An aspartate sits near the start of a short helix, with more acidic residues close by and a tryptophan on a neighbouring loop. This is our site, on an SRPBCC domain-containing protein from Pseudomonadota.

Here is the target, possibly one domain of a longer chain: MEFFAQVPAPAATPEQLQTLLTIADLPRWCASLYAVRRANGQRGEIETLWGVFEVTREPIRGGVRFSLPGCPNAFTWSVTTGLPPEPGTIVVHATINRTGHDPDFIESIETFVSDWGTGLRQGLTG

And here is our starting nanobody, numbered sequentially rather than by an antibody scheme: QVQLVETGGGLVQPGGSLRLSCTASGFSISSFAMTWYRQAPGKQRELVAVIFRRGTFANYTDSVRGRFTISRDNTKNMVYLQMNSLKPEDTAVYYCNVYNDNSWGQGTQVTVSS

Every structure and binding effect I describe is computed, not measured in a laboratory.

That aspartate is the target's D104. The binder's CDR2 loop gathers around it and reaches the target's L49, W50 and E107. The binder's CDR3 meets the target's S32 and D115, while its framework touches the target's Y34 and R37. Each step makes replacements in the current lead, the best binder so far.

We begin with S28T, T56S, F57Y and Y99K. S28 has no steady contact, T56 hydrogen-bonds to the target's D102 and D104, F57 rests against W50, D104 and S108, and Y99 reaches S32, T111 and D115. The predicted call is enhanced binding, so all four are carried forward. S56 still bonds to both aspartates, Y57 adds a hydrogen bond to the target's W50 backbone, K99 only grazes Y34, and T28 stays free. The pose shifts, and the binder's framework E46 and L47 gain polar contacts with the target's R37. No single replacement can take the credit.

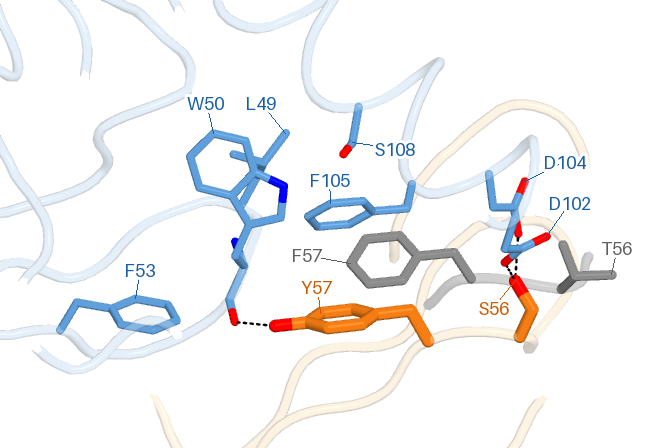
F57Y and T56S near the target's W50, D102 and D104, with old side chains gray, new ones orange and target residues blue. In every panel, a dashed line is a polar contact in that particular model; the text counts only contacts that most of the models share.

Next come F32N in CDR1 and N102T in CDR3, where neither old residue holds the target steadily. Introduce them and you get a predicted decline in binding, so we keep the lead. The new residues make no steady contact either, leaving the decline unexplained.

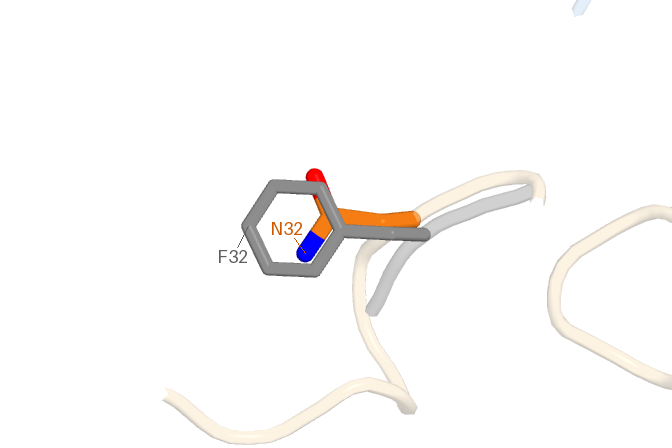
F32N, with no target residue close enough to draw.

Now take Y57F. The tyrosine lies against the target's W50 and hydrogen-bonds to its backbone. This replacement strongly disfavors binding in the model, which finds no reliable pose. The hydroxyl seems important in this background, although the starting design did dock with phenylalanine here.

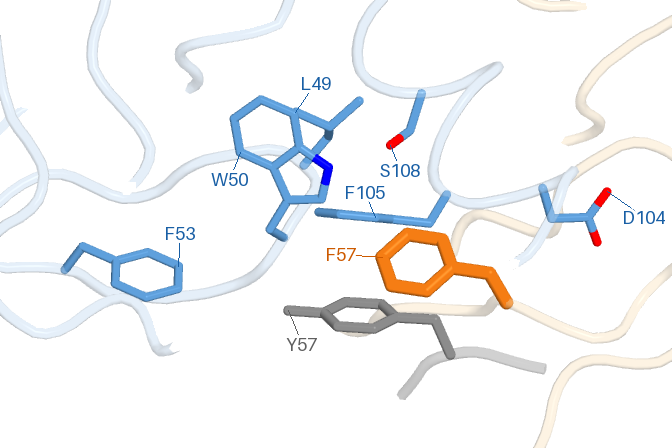
Y57F beside the target's W50, D104 and F105.

F32N returns, paired with D101N in CDR3, again at positions without steady contacts. This variant's predicted affinity rises above the current lead's, and we adopt both. Neither asparagine engages the target. Shedding a negative charge may help near an acidic site, but the contacts cannot tell us.

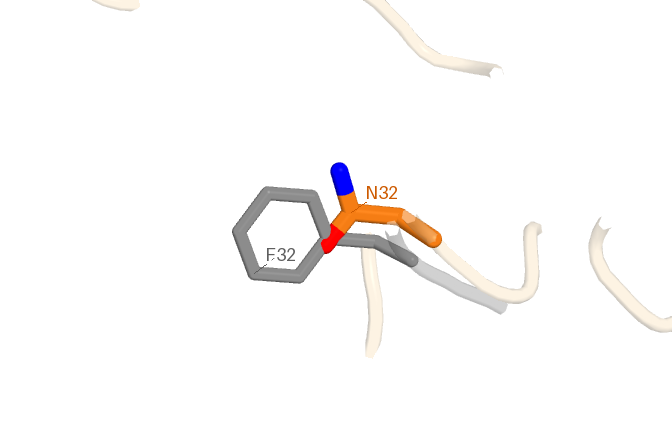
F32N, with no target residue within drawing range.

We now look at N102T alone, where the asparagine has no steady partner. The call is greatly enhanced predicted binding, and it joins the lead. T102 also stays free, but the binder's K99 gains a hydrogen bond to the target's S32, and its L47 moves from Y34 onto G51. The effect is presumably indirect. Notice that this design differs from the second step's variant only by D101N, so context matters.

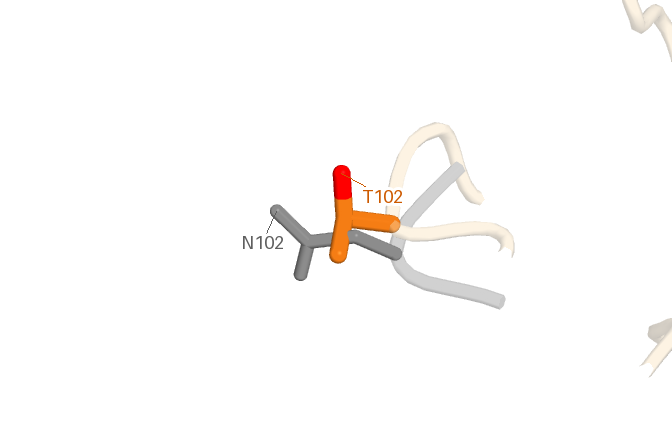
N102T, with no target residue near enough to show.

The binder's V50, in CDR2, brushes the target's L49, W50 and G51. Introduce V50G and predicted binding falls steeply, so valine stays. Glycine makes no steady contact, and although CDR2 gains contacts elsewhere, the framework loses its bonds to the target's R37 and E47. The valine may be a spacer that seats both regions together.

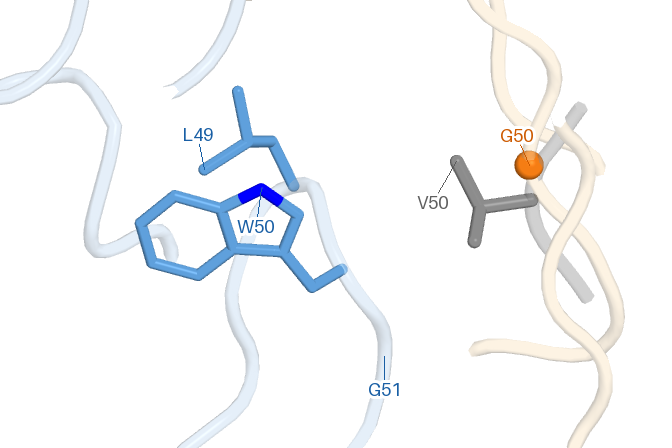
V50G facing the target's L49, W50 and G51.

Consider K99N. By now the lysine lies along the target's A31 and Y34, hydrogen-bonds to S32 and forms a salt bridge with D115. The replacement heavily disfavors modelled binding and is dropped. No dependable pose emerges, plausibly because asparagine has neither the reach nor the charge for that salt bridge.

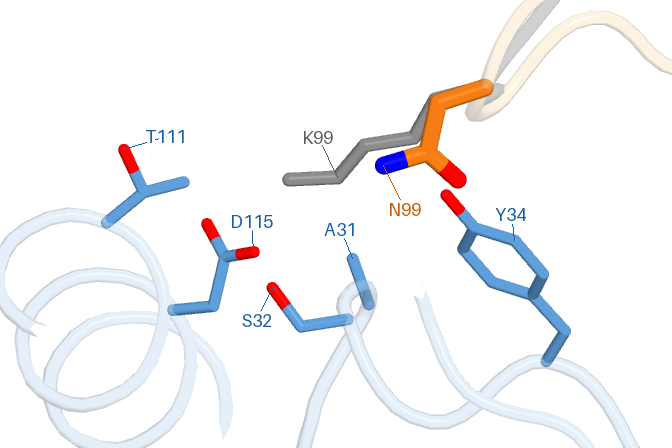
K99N near the target's S32, Y34 and D115.

With S56N, we replace a serine that hydrogen-bonds to the target's D104. Predicted affinity sinks below the current lead's, so serine remains. The asparagine bonds to D102 instead, which suggests that D104 is the more valuable partner.

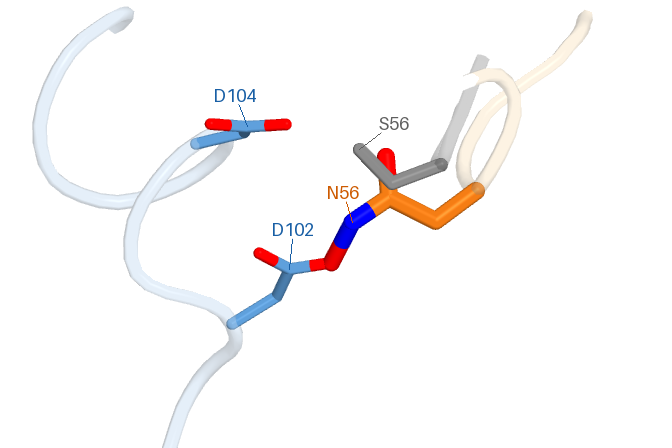
S56N beside the target's D102 and D104.

On to F52Q, where the CDR2 ring presses against the target's W50, D104, F105 and S108. The predicted call is enhanced binding, and we have a new lead. Glutamine keeps D104 and S108 and hydrogen-bonds to the target's L49 backbone. The binder's R53 gains contacts with D104 and E107, while a few bonds go, including Y57's to the W50 backbone. An amide probably suits this partly polar spot because it can both pack and bond.

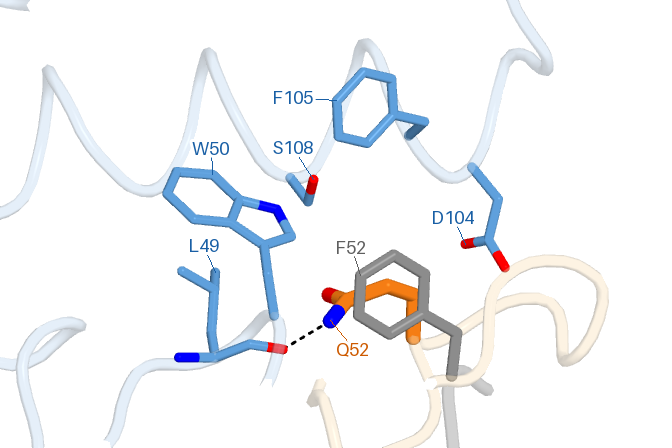
F52Q among the target's L49, W50, D104 and S108.

We revisit S56N, with the serine now bonding to the target's D102 and D104. Introduce it here and you get essentially no shift in predicted binding, and the lead stands. This time asparagine rests against D104 and keeps a backbone hydrogen bond to it, which may be why it is tolerated.

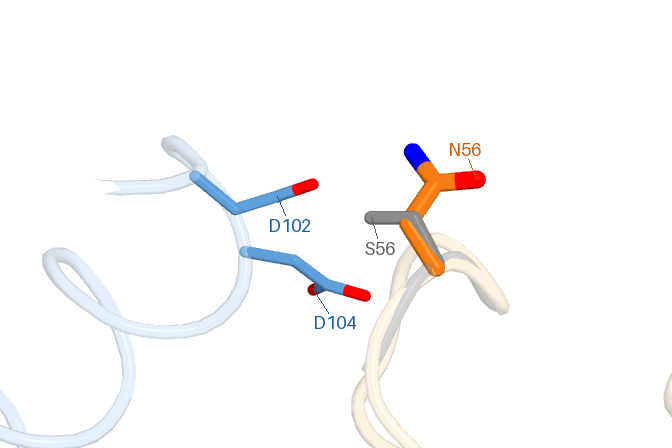
S56N with the target's D102 and D104.

Take N59D with N100T. N59 hydrogen-bonds to the target's W50 backbone, and N100 only skims A31. The pair disfavors binding in the model and is set aside. T100 settles against the target's Y34, while D59 just grazes W50 and F53. Aspartate cannot donate a hydrogen bond as the amide can, a possible cause that this pair does not isolate.

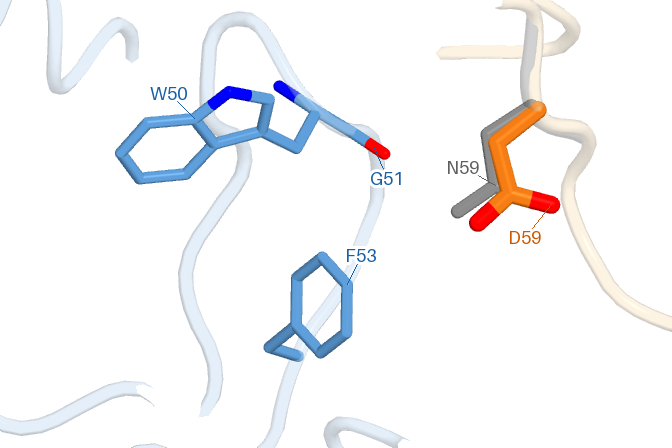
N59D near the target's W50, G51 and F53.

Then come R54D, S56R, Y57H and N100F together. R54 forms a salt bridge with the target's E107, S56 bonds to D102 and D104, Y57 covers W50, D104 and F105, and N100 skims A31. Predicted affinity sinks far below the current lead's, and we keep none. The model cannot place this binder reliably. An aspartate facing acidic residues is one suspect among several.

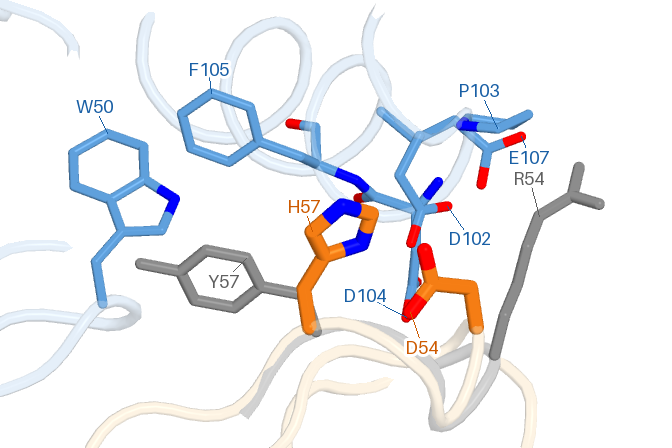
Y57H and R54D near the target's W50, D104 and E107.

Now we look at Y57F with K99D. The tyrosine touches the target's W50, D104 and F105, and the lysine pairs with D115. The call is reduced predicted binding, so the lead is unchanged. F57 keeps D104 and F105 but loses W50, while D99 gives up the salt bridge and makes a backbone hydrogen bond to Y34. Either loss could contribute.

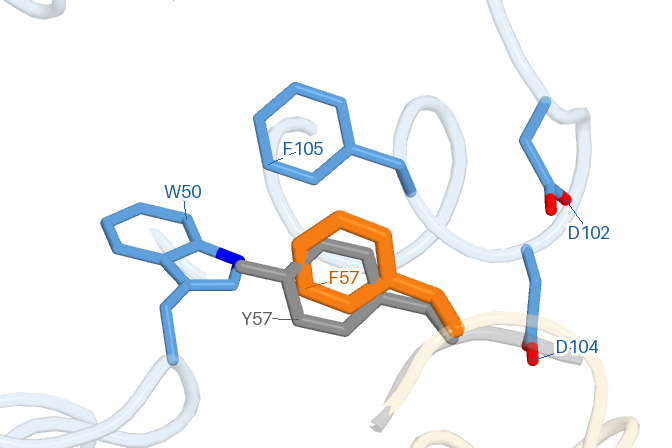
Y57F beside the target's W50, D104 and F105.

N100D changes a residue in faint contact with the target's A31. Introduce it and predicted binding is about the same, so we stay with asparagine. Aspartate touches A31 just as lightly, and this peripheral position apparently tolerates the charge.

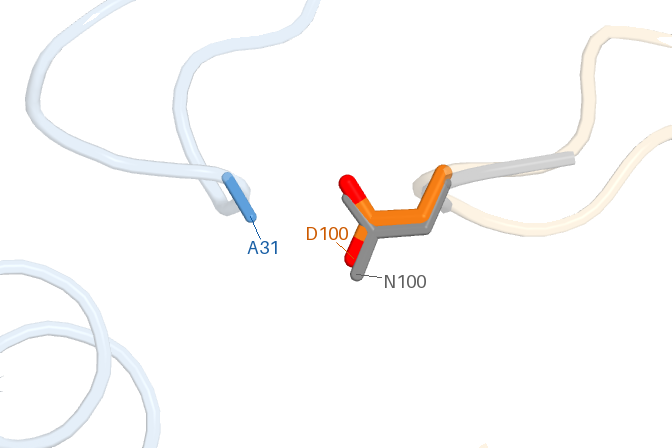
N100D next to the target's A31.

Consider R54L with G55R. Both old residues bond to the target's D104 through their backbones, and R54 also pairs with E107. Together the replacements strongly disfavor modelled binding, and we discard them. The backbone bonds survive, but the salt bridge is gone and R55 supplies no substitute. Placement of the charge may matter, or the turn may need glycine's flexibility.

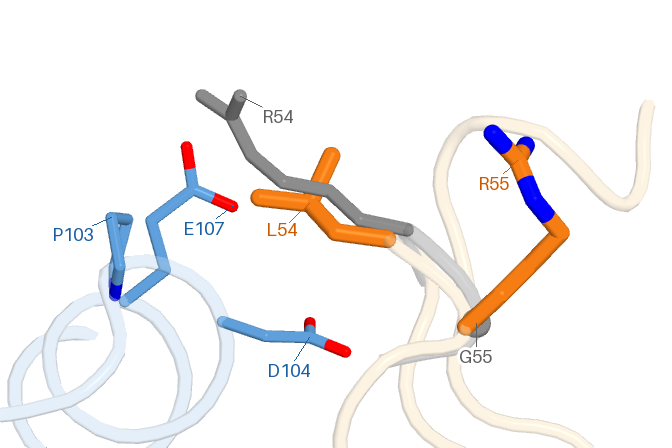
R54L and G55R near the target's P103, D104 and E107.

Next are Q52F, R54S, Y57F and N101D. Q52 bonds to the target's L49 backbone, R54 pairs with E107, Y57 lies on W50 and F105, and N101 has no steady partner. This variant's predicted affinity falls far below the current lead's, which we retain. There is no convincing pose to inspect, and we cannot divide the blame.

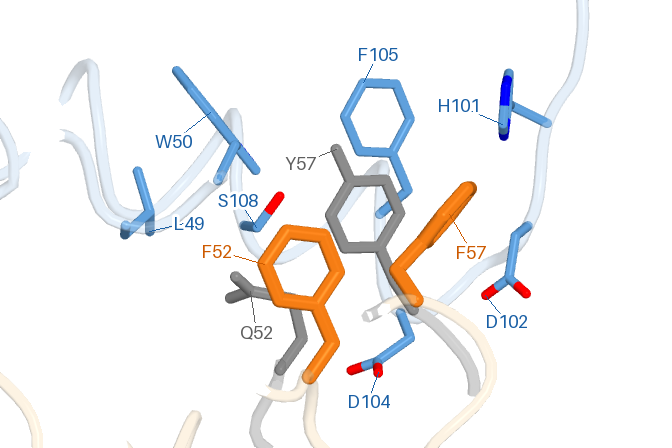
Q52F and Y57F among the target's L49, W50, D104 and F105.

We turn to V50F, where valine now nestles against the target's L49 and W50. The predicted call is sharply reduced binding, so valine stays. No reliable pose forms, and the ring is probably too bulky. Taken with the glycine result, this suggests a space sized for a small hydrophobic side chain.

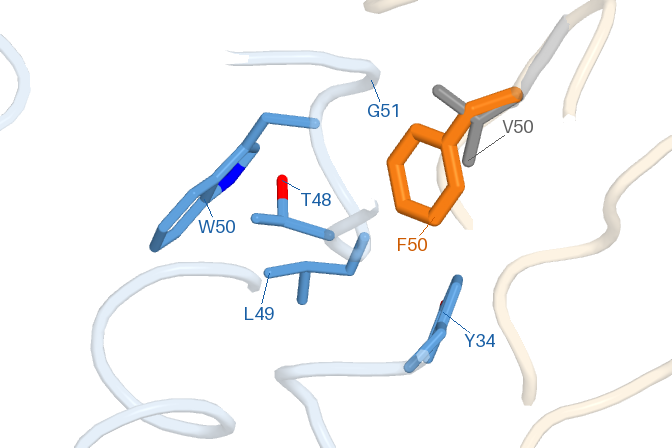
V50F facing the target's L49, W50 and G51.

N59L replaces the amide that bonds to the target's W50 backbone. Introduce it and you get a large predicted decline, so we pass it over. The model settles on no trustworthy pose. Leucine is similar in size but, like aspartate, has no side-chain donor, which points to that hydrogen bond.

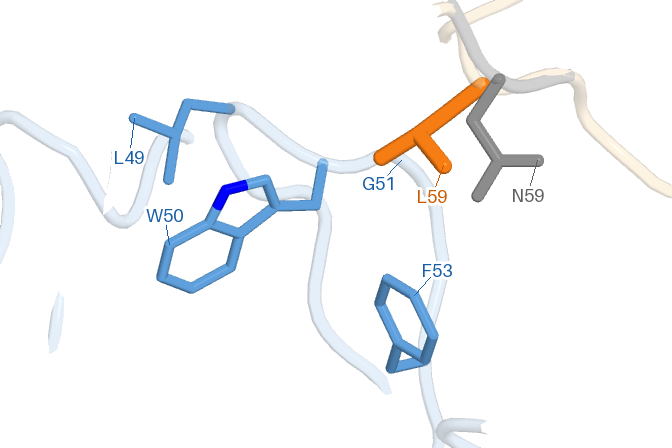
N59L near the target's W50, G51 and F53.

Take S56D with Y57R. The serine bonds to the target's D102 and D104, and the tyrosine spans W50, D104 and F105. The pair strongly disfavors predicted binding and is rejected, with no dependable pose. Repulsion between aspartates and loss of aromatic packing are both plausible causes.

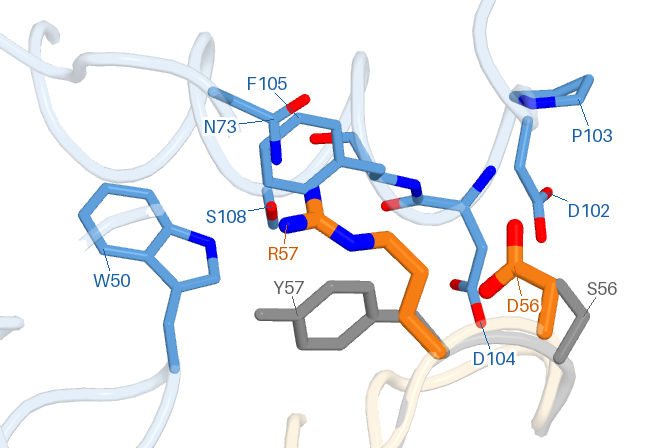
Y57R and S56D near the target's W50, D102, D104 and F105.

Our best design is therefore the lead established by F52Q, carrying S28T, F32N, F52Q, T56S, F57Y, Y99K, D101N and N102T. Its interface is modelled with confidence, and its predicted binding is far better than the start's.

Here is its sequence: QVQLVETGGGLVQPGGSLRLSCTASGFTISSNAMTWYRQAPGKQRELVAVIQRRGSYANYTDSVRGRFTISRDNTKNMVYLQMNSLKPEDTAVYYCNVKNNTSWGQGTQVTVSS

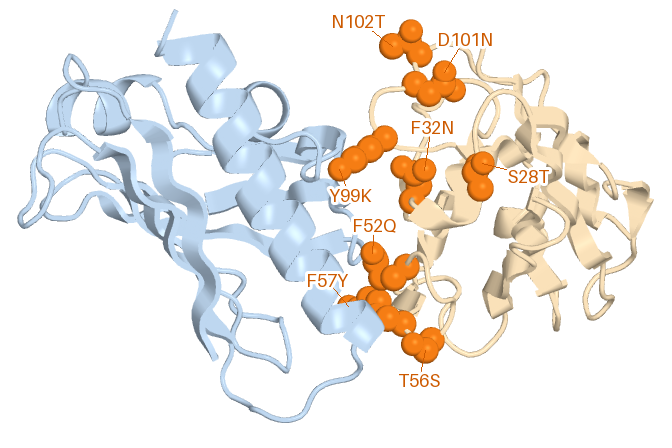
The final complex, target pale blue and binder pale orange, with side chains that differ from the start as orange spheres.

So what does this target want? The predictions favor a CDR2 whose backbone, from R53 to Y57, hydrogen-bonds to the target's D104, with arginines at 53 and 54 facing E107, glycine at 55, and serine or, in some backgrounds, asparagine at 56. Against the target's L49 and W50, they favor a compact valine at 50, tyrosine at 57, and amides at 52 and 59 that bond to the target's backbone. On the flanks, the binder's K99 pairs with the target's D115, and its E46 and L47 hold R37. N101 and T102 are favored together despite making no steady contact.

The predictions argue against glycine or a bulky ring at binder position 50, leucine at 59, and giving up the lysine at 99 or the tyrosine at 57. Be wary also of removing R54 or placing acids in CDR2, though that evidence comes only from combined replacements.